Student: What surface does this minibinder cover on its target, a Dyadobacter 3-hydroxyacyl-ACP dehydratase?

Target: MPQNDIFTIIGIDSTADTIASEVRINAEHHLFEGHFPGTPVTPGVIQLQMVKTVLEQHLQKELQLKSVRTCKFLEVLNPNVTPVIRLNIKYKIQEVIEVTASGVFEGTTFFKAQATYQ

Starting binder: QRTITYKYELDKNFKVDIKLTEVETEDGPEFRGFFEWYDKKGNLSGILPARMSPKKKGQIDFVQ

Computed backbone of the complex, before any changes:
């Protein structure tokens, strides 16, 4: 099963309300064959899924995306160039879980998002 | 007029439909439409306007 996953979590480090996690993208996943030939591009929805998956694993809780306040994809994430991305997730648990997240590697920010989960 | 449809079933409660239609702009063509996501019961959980520039193929910006 891990070989068919689009990405896998390498590790999770957390403090009281902050998570840092490295995620490895499977550049050999067949999704990238048509997206796009010669130049793989990680879809933005997969980057959002990374945040959800890391948060669910950390909290040990199934989550549902409720709303997105902001979500910007700042740089193209080519897994042949950047196979590992670091997620920084800050969360606050109230009636919903408020999340601020980014994905970075070596000074490059690939995306930023503010969203809520329930 | 070109239409692009993306469907993702990422996990049980994050299923996504994106439908974009090509629109001519002053700076050339781009794709505009909506990003919709669904829960495990199949109910629509949310919808956002979305756009994709030809320069950032496969990168869909959300407008909120």
């Amino acid at each position: 099963m891990p070989q068919n996953d689009i990405f896998t979590i390498i590790g999770i480090d957390s403090t009281a309300d902050t998570i840092a996690s490295e995620v490895r993208i499977n550049a050999e996943h067949h999704l990238f064959e048509g997206h796009f030939p010669g130049t793989p591009v990680t879809p933005g929805v997969i980057q959002l899924q990374m945040v959800k998956t890391v948060l669910e694993q950390h909290l040990q809780k199934e989550l549902q995306l409720k709303s997105v306040r902001t979500c910007k994809f700042l740089e193209v994430l080519n897994p042949n160039v950047t196979p590992v991305i670091r997620l920084n997730i800050k969360y606050k648990i109230q009636e919903v879980i408020e999340v601020t997240a980014s994905g970075v590697f070596e000074g490059t920010t690939f995306f930023k998002a503010q969203a809520t989960y329930q | 007029q070109r239409t692009i449809t993306y469907k993702y079933e990422l996990d049980k409660n994050f299923k996504v439909d994106i439908k974009l239609t090509e629109v001519e702009t002053e700076d050339g063509p781009e794709f505009r439409g909506f990003f919709e996501w669904y829960d495990k019961k199949g109910n629509l959980s949310g919808i956002l306007p979305a756009r994709m520039s030809p320069k950032k193929k496969g990168q869909i910006d959300f407008v909120q």

Tutor: It covers the target's helix around Val45 to Lys52, the strand from Gln64 to Phe73, and nearby loops. All structures and binding effects here are computed predictions, not experimental findings.

Student: Binder Asp11 bonds to target Gln49 and Lys52, and binder Lys40 pairs with target Glu62. Does D11F+K40I bind more tightly or more loosely?

Tutor: More loosely, by prediction. Phe11 packs on target Phe7, Ile46 and Gln49, but that apparently cannot repay two lost salt bridges.

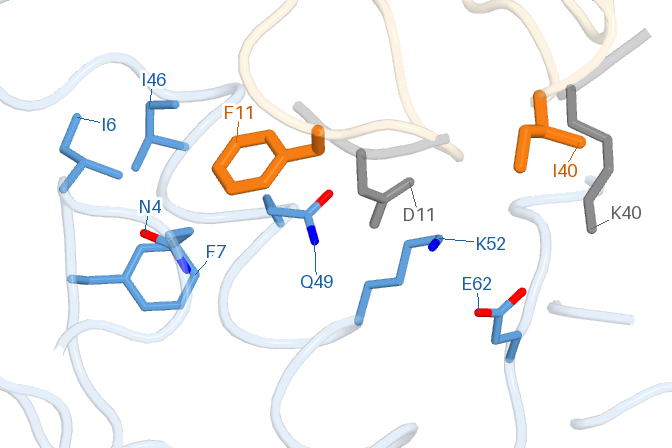
D11F+K40I near target Gln49, Lys52 and Glu62, with old side chains gray, new ones orange and target residues blue. Each close-up shows one of several predicted models, with close polar atoms joined by dashes; the text goes by what most predictions agree on, which may be fewer bonds.

Student: Binder Leu48 rests on target Val68, and binder Gln64 grazes Val68 and Arg69. Is L48Q+Q64A predicted to be better?

Tutor: No, comparable, so we keep the starting design. Gln48 still packs on target Val68, suggesting that this contact tolerates a polar side chain.

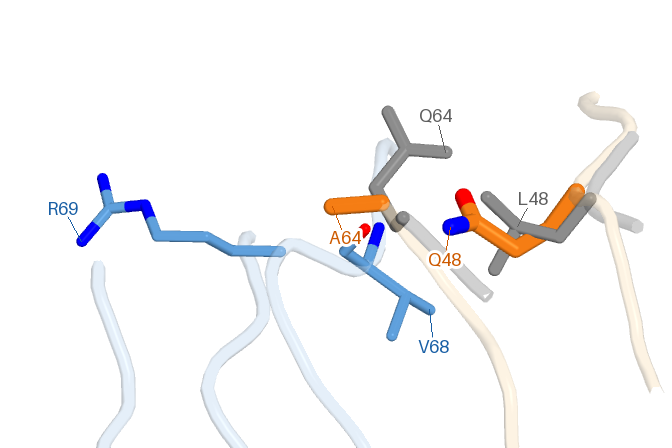
L48Q+Q64A beside target Val68 and Arg69.

Student: Binder Phe35 packs on target Val45, and binder Lys57 on target Phe36. Is F35M+K57P likely to hurt?

Tutor: No, it should help, and it becomes the working design. Met35 keeps its contact, Pro57 only brushes the target, and binder Tyr8 gains a hydrogen bond to target His35. Flexible methionine or a stiffer loop could be responsible.

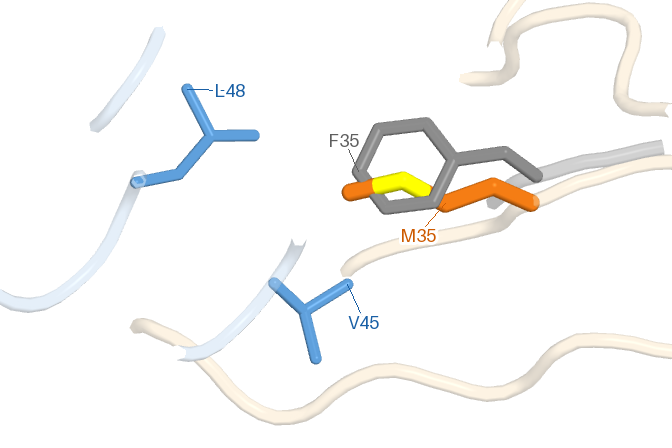
F35M beside target Val45 and Leu48.

Student: Binder Lys12 pairs with target Glu62, and binder Ser45 bonds to target Gln64 and the Leu65 backbone. Tighter or looser with K12Y+S45D?

Tutor: Looser, as modelled. Tyr12 bonds to target Glu56, but the salt bridge goes, and Asp45 drops the backbone bond. Making the binder more negative near these glutamates may also cost something.

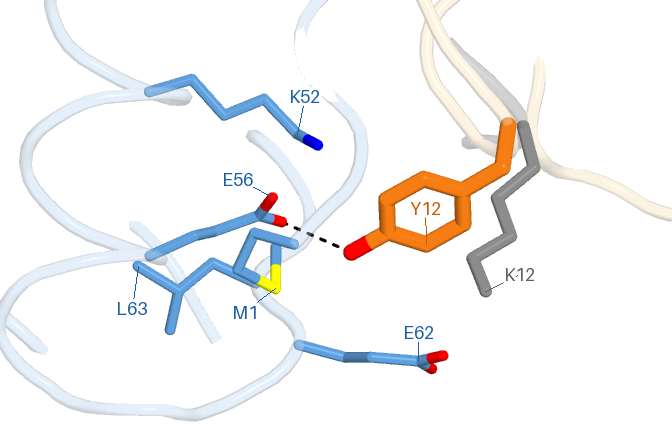
K12Y near target Glu56 and Glu62.

Student: Binder Tyr38 and Asp39 just skim target Gln64. Is Y38H+D39E predicted to be better?

Tutor: No, far worse. Glu39 reaches the target's Leu65 backbone, while binder Asn13 loses its bonds to target Lys52 and Leu63. The new contact may disturb that network.

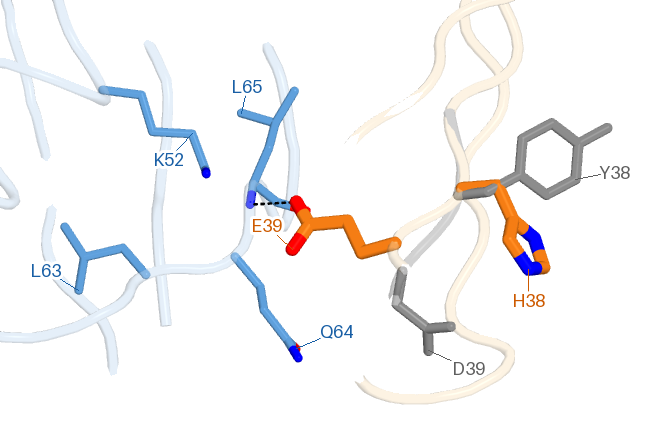
Y38H+D39E near target Gln64 and Leu65.

Student: Binder Trp37 packs on target Leu65 and bonds to its backbone, while binder Pro57 brushes target Phe36 and Val41. Would W37F+P57V hurt?

Tutor: Yes, likely a great deal. No reliable bound arrangement emerges, so contacts cannot explain it, though phenylalanine lacks tryptophan's hydrogen-bonding NH.

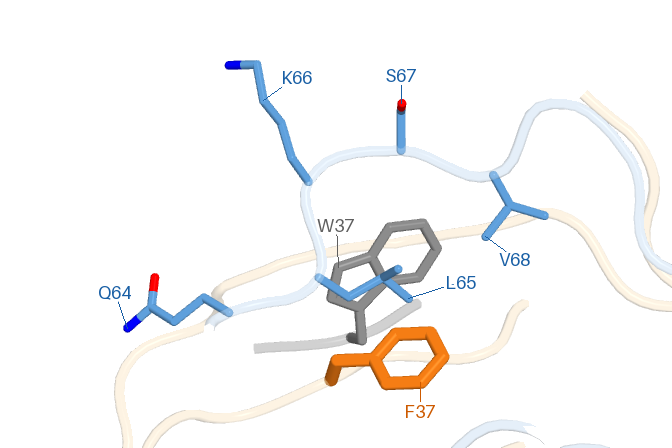
W37F beside the target strand from Gln64 to Val68.

Student: Binder Phe14 lies against target Leu48, Gln49, Lys52 and Leu65, near binder Asp11's salt bridge. Tighter or looser with D11H+F14Y?

Tutor: Much looser, by prediction, and again the placement is uncertain. Losing the charge or adding a hydroxyl to the packed ring could each contribute.

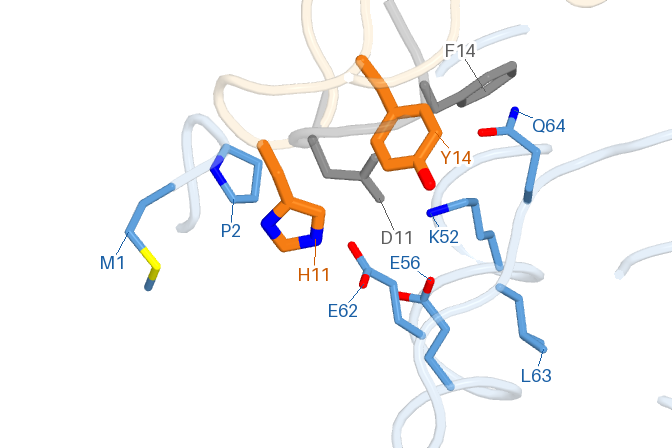
D11H+F14Y laid onto the earlier design's pose, near target Lys52 and Glu56.

Student: Binder Glu9 has no lasting target contact, and binder Leu48 sits on target Val68. Is E9Q+L48V predicted to be better?

Tutor: Yes, and both swaps join the working design. Val48 still touches target Val68, and binder Trp37 now also packs on Ser67 and Val68. Perhaps the smaller valine makes room, though removing Glu9's charge may matter too.

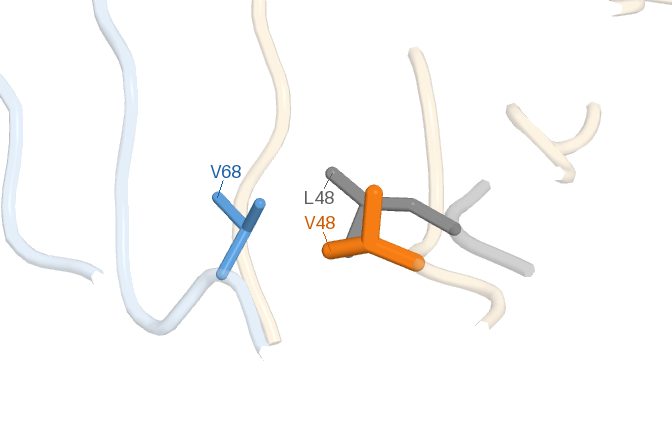
L48V beside target Val68.

Student: Binder Lys12 pairs with target Glu62, and binder Phe14 now touches target Lys52 and Leu65. Would K12F+F14Y hurt?

Tutor: Yes, probably badly. Phe12 packs on target Gln49, Tyr14 leaves Leu65, and binder Asp11 and Asn13 both release target Lys52. The polar network seems to unravel.

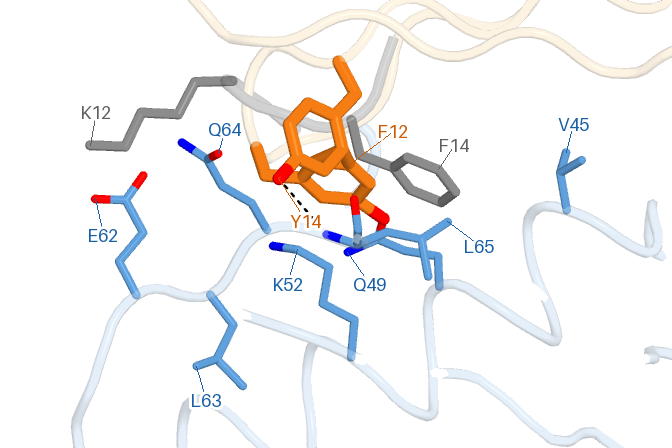
K12F+F14Y near target Gln49, Lys52 and Leu65.

Student: Binder Thr5 has no stable contact, and binder Val63 packs on target Lys72. Tighter or looser with T5I+V63T?

Tutor: Neither; predicted binding is about the same, and we keep neither swap. Ile5 stays clear and Thr63 only grazes the target, so that packing seems dispensable.

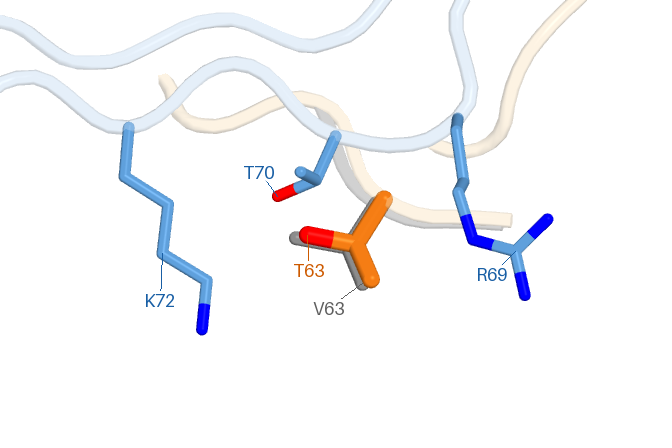
V63T near target Arg69, Thr70 and Lys72.

Student: Binder Trp37 spans target Leu65, Ser67 and Val68. Binder Asp61 touches target Lys72 and bonds to the Phe73 backbone. Is W37Y+D61E predicted to be better?

Tutor: No, far worse. Tyr37 bonds to the target's Lys66 backbone instead of Leu65's and leaves Ser67 and Val68, while Glu61 loses its backbone bond. A single ring probably covers too little of this strand.

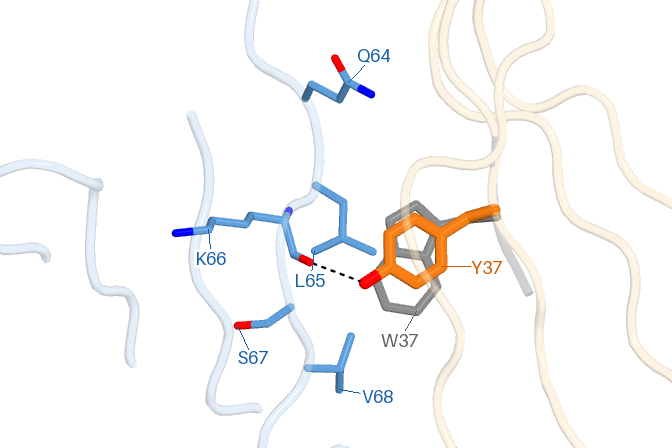
W37Y beside target Leu65 to Val68.

Student: Binder Tyr8 packs on target His35, Pro43 and Val45, and binder Tyr38 skims target Gln64. Would Y8E+Y38V hurt?

Tutor: No, binding probably stays the same, and the working design stands. Both positions largely lose contact, but binder Tyr6 and Val16 now pack on target Val45, perhaps compensating.

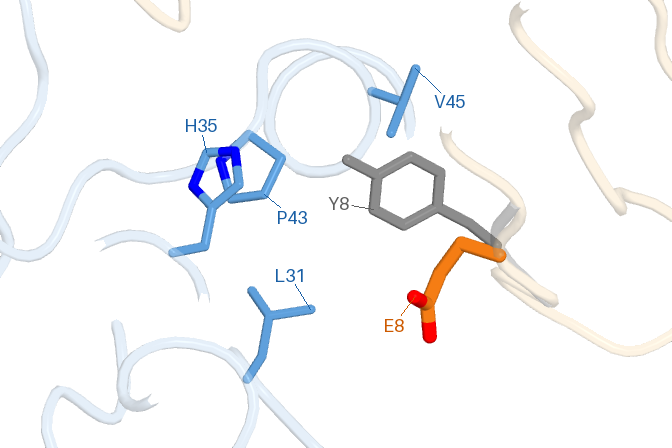
Y8E near target Leu31, His35, Pro43 and Val45.

Student: With binder Tyr8 on that same patch and binder Phe14 on target Lys52 and Leu65, is Y8H+F14Y tighter or looser?

Tutor: Much looser, as computed. Both rings keep most contacts, but binder Asn13 loses its bonds to target Lys52, Leu63 and Gln64. Tyr14 recurs in sharply weaker predictions, which makes its hydroxyl suspect, although it is never tested alone.

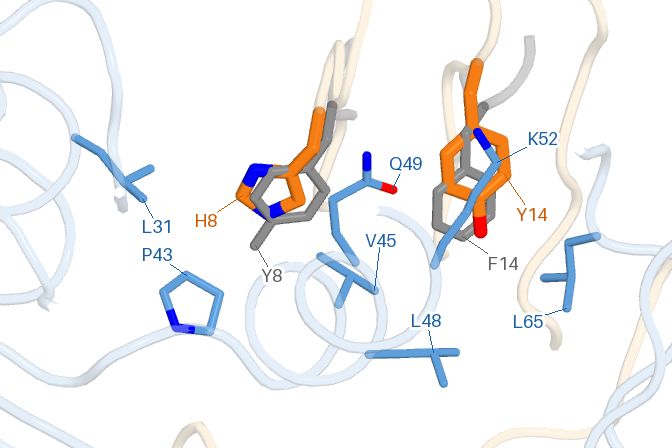
Y8H+F14Y near target Pro43, Val45, Lys52 and Leu65.

Student: Binder Gln59 touches target Val76 and bonds to the Glu75 backbone, while binder Ile60 grazes target Phe73. Is Q59M+I60P predicted to be better?

Tutor: Yes, and this becomes the working design. Met59 packs on target Val41, Phe73 and Val76, and binder Lys56 and Gly58 gain bonds to the target backbone at Leu74 and Gly44. Methionine plausibly suits this greasy patch, while Pro60, still barely in contact, may steady the loop.

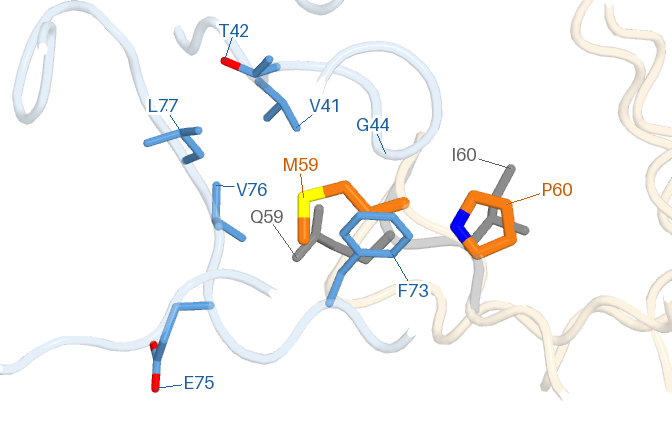
Q59M+I60P near target Val41, Phe73 and Val76.

Student: Binder Met35 lightly touches target Val45, Leu48 and Val68, and binder Lys40 pairs with target Glu62. Would M35R+K40Y hurt?

Tutor: Yes, likely severely. The binder shifts, with Arg35 on target Phe73 and Tyr40 on target Gln64, and binder Asp11 and position 40 lose their salt bridges. A charge probably fits poorly among those hydrophobic residues.

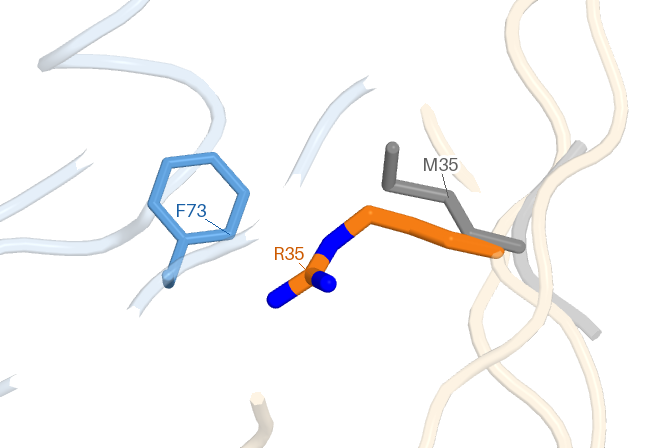
M35R near target Phe73, with the old binder laid onto the new pose.

Student: Binder Phe14 packs on target Lys52 and Leu65, and binder Val63 skims target Arg69, Thr70 and Lys72. Tighter or looser with F14T+V63W?

Tutor: Far looser, by prediction. Thr14 bonds to target Lys52 but leaves Leu65, and Trp63 lands on target Pro43, Gly44 and Phe73 as the binder moves. Either the lost ring or the added bulk could drive that shift.

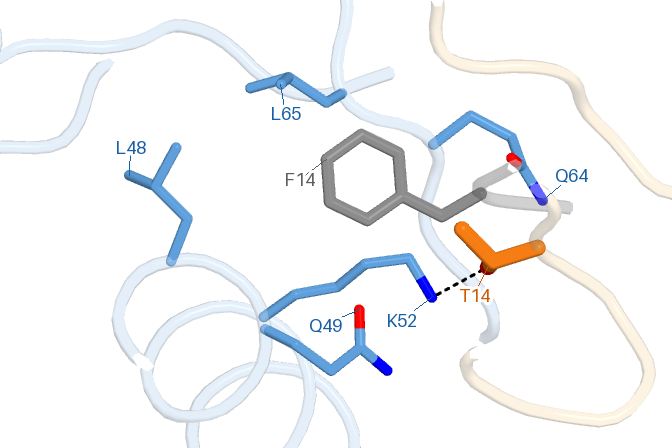
F14T near target Lys52 and Leu65.

Student: Binder Ile18 brushes target Val45, and binder Asp61 holds target Lys72 and the Phe73 backbone. Is I18V+D61E predicted to be better?

Tutor: No, worse. Both keep their contacts, but binder Phe62 comes off target Phe73. The longer glutamate may nudge its neighbor.

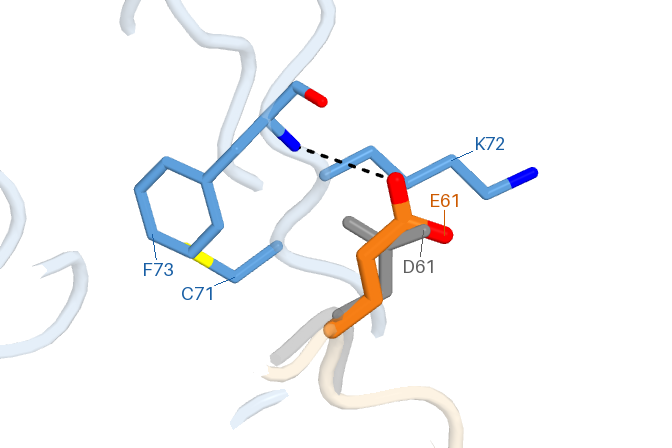
D61E beside target Cys71, Lys72 and Phe73.

Student: Binder Leu10 packs on target Val45, Ile46 and Gln49, and binder Trp37 covers target Leu65, Ser67 and Val68. Would L10F+W37L hurt?

Tutor: Yes, likely a lot. Phe10 keeps its partners and adds target Gln3, but Leu37 retains only packing on Leu65, and binder Asn13 loses two bonds. As with the other replacements of Trp37, losing the large indole is a plausible cause.

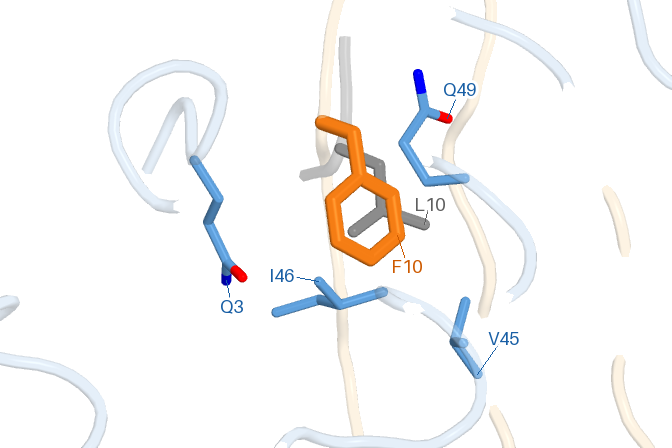
L10F near target Gln3, Val45, Ile46 and Gln49.

Student: Which design comes out best overall?

Tutor: The one carrying E9Q+F35M+L48V+K57P+Q59M+I60P. It is predicted to bind far better than the start, with a confidently modelled interface.

Final binder: QRTITYKYQLDKNFKVDIKLTEVETEDGPEFRGFMEWYDKKGNLSGIVPARMSPKKPGMPDFVQ

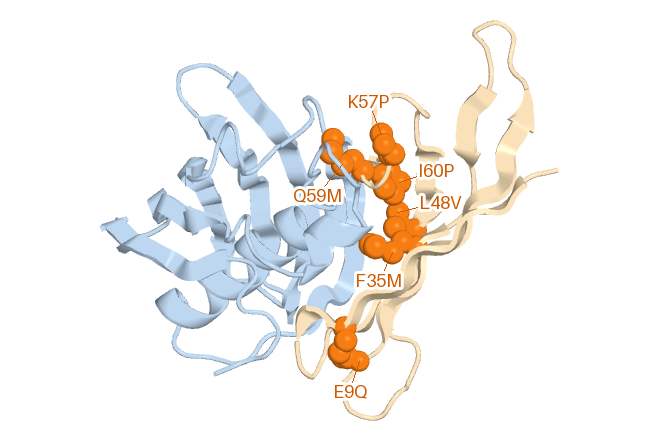
The final complex, with the target pale blue, the binder pale orange and side chains that differ from the start as orange spheres.

Student: So what does this target want from a binder?

Tutor: The swaps come in pairs, so individual credit is inferred. The predictions favor hydrophobic cover: binder Leu10 on the target's helix, Phe14 against Lys52 and Leu65, Trp37 along Leu65 to Val68, Met59 on Val41, Phe73 and Val76, and Phe62 on Val45, Cys71 and Phe73. They also favor methionine at binder position 35, compact valine at 48, and prolines at 57 and 60.

Polar contacts appear to hold that packing in place: binder Asp11 and Asn13 at target Lys52, lysines at binder positions 12 and 40 near target Glu62, and binder Asp61 at the target's Phe73 backbone. Binder positions 5 and 8 look more forgiving. The predictions argue against replacing Trp37 or Phe14, trading salt bridges for hydrophobic bulk, lengthening Asp61, or putting arginine at 35 or tryptophan at 63.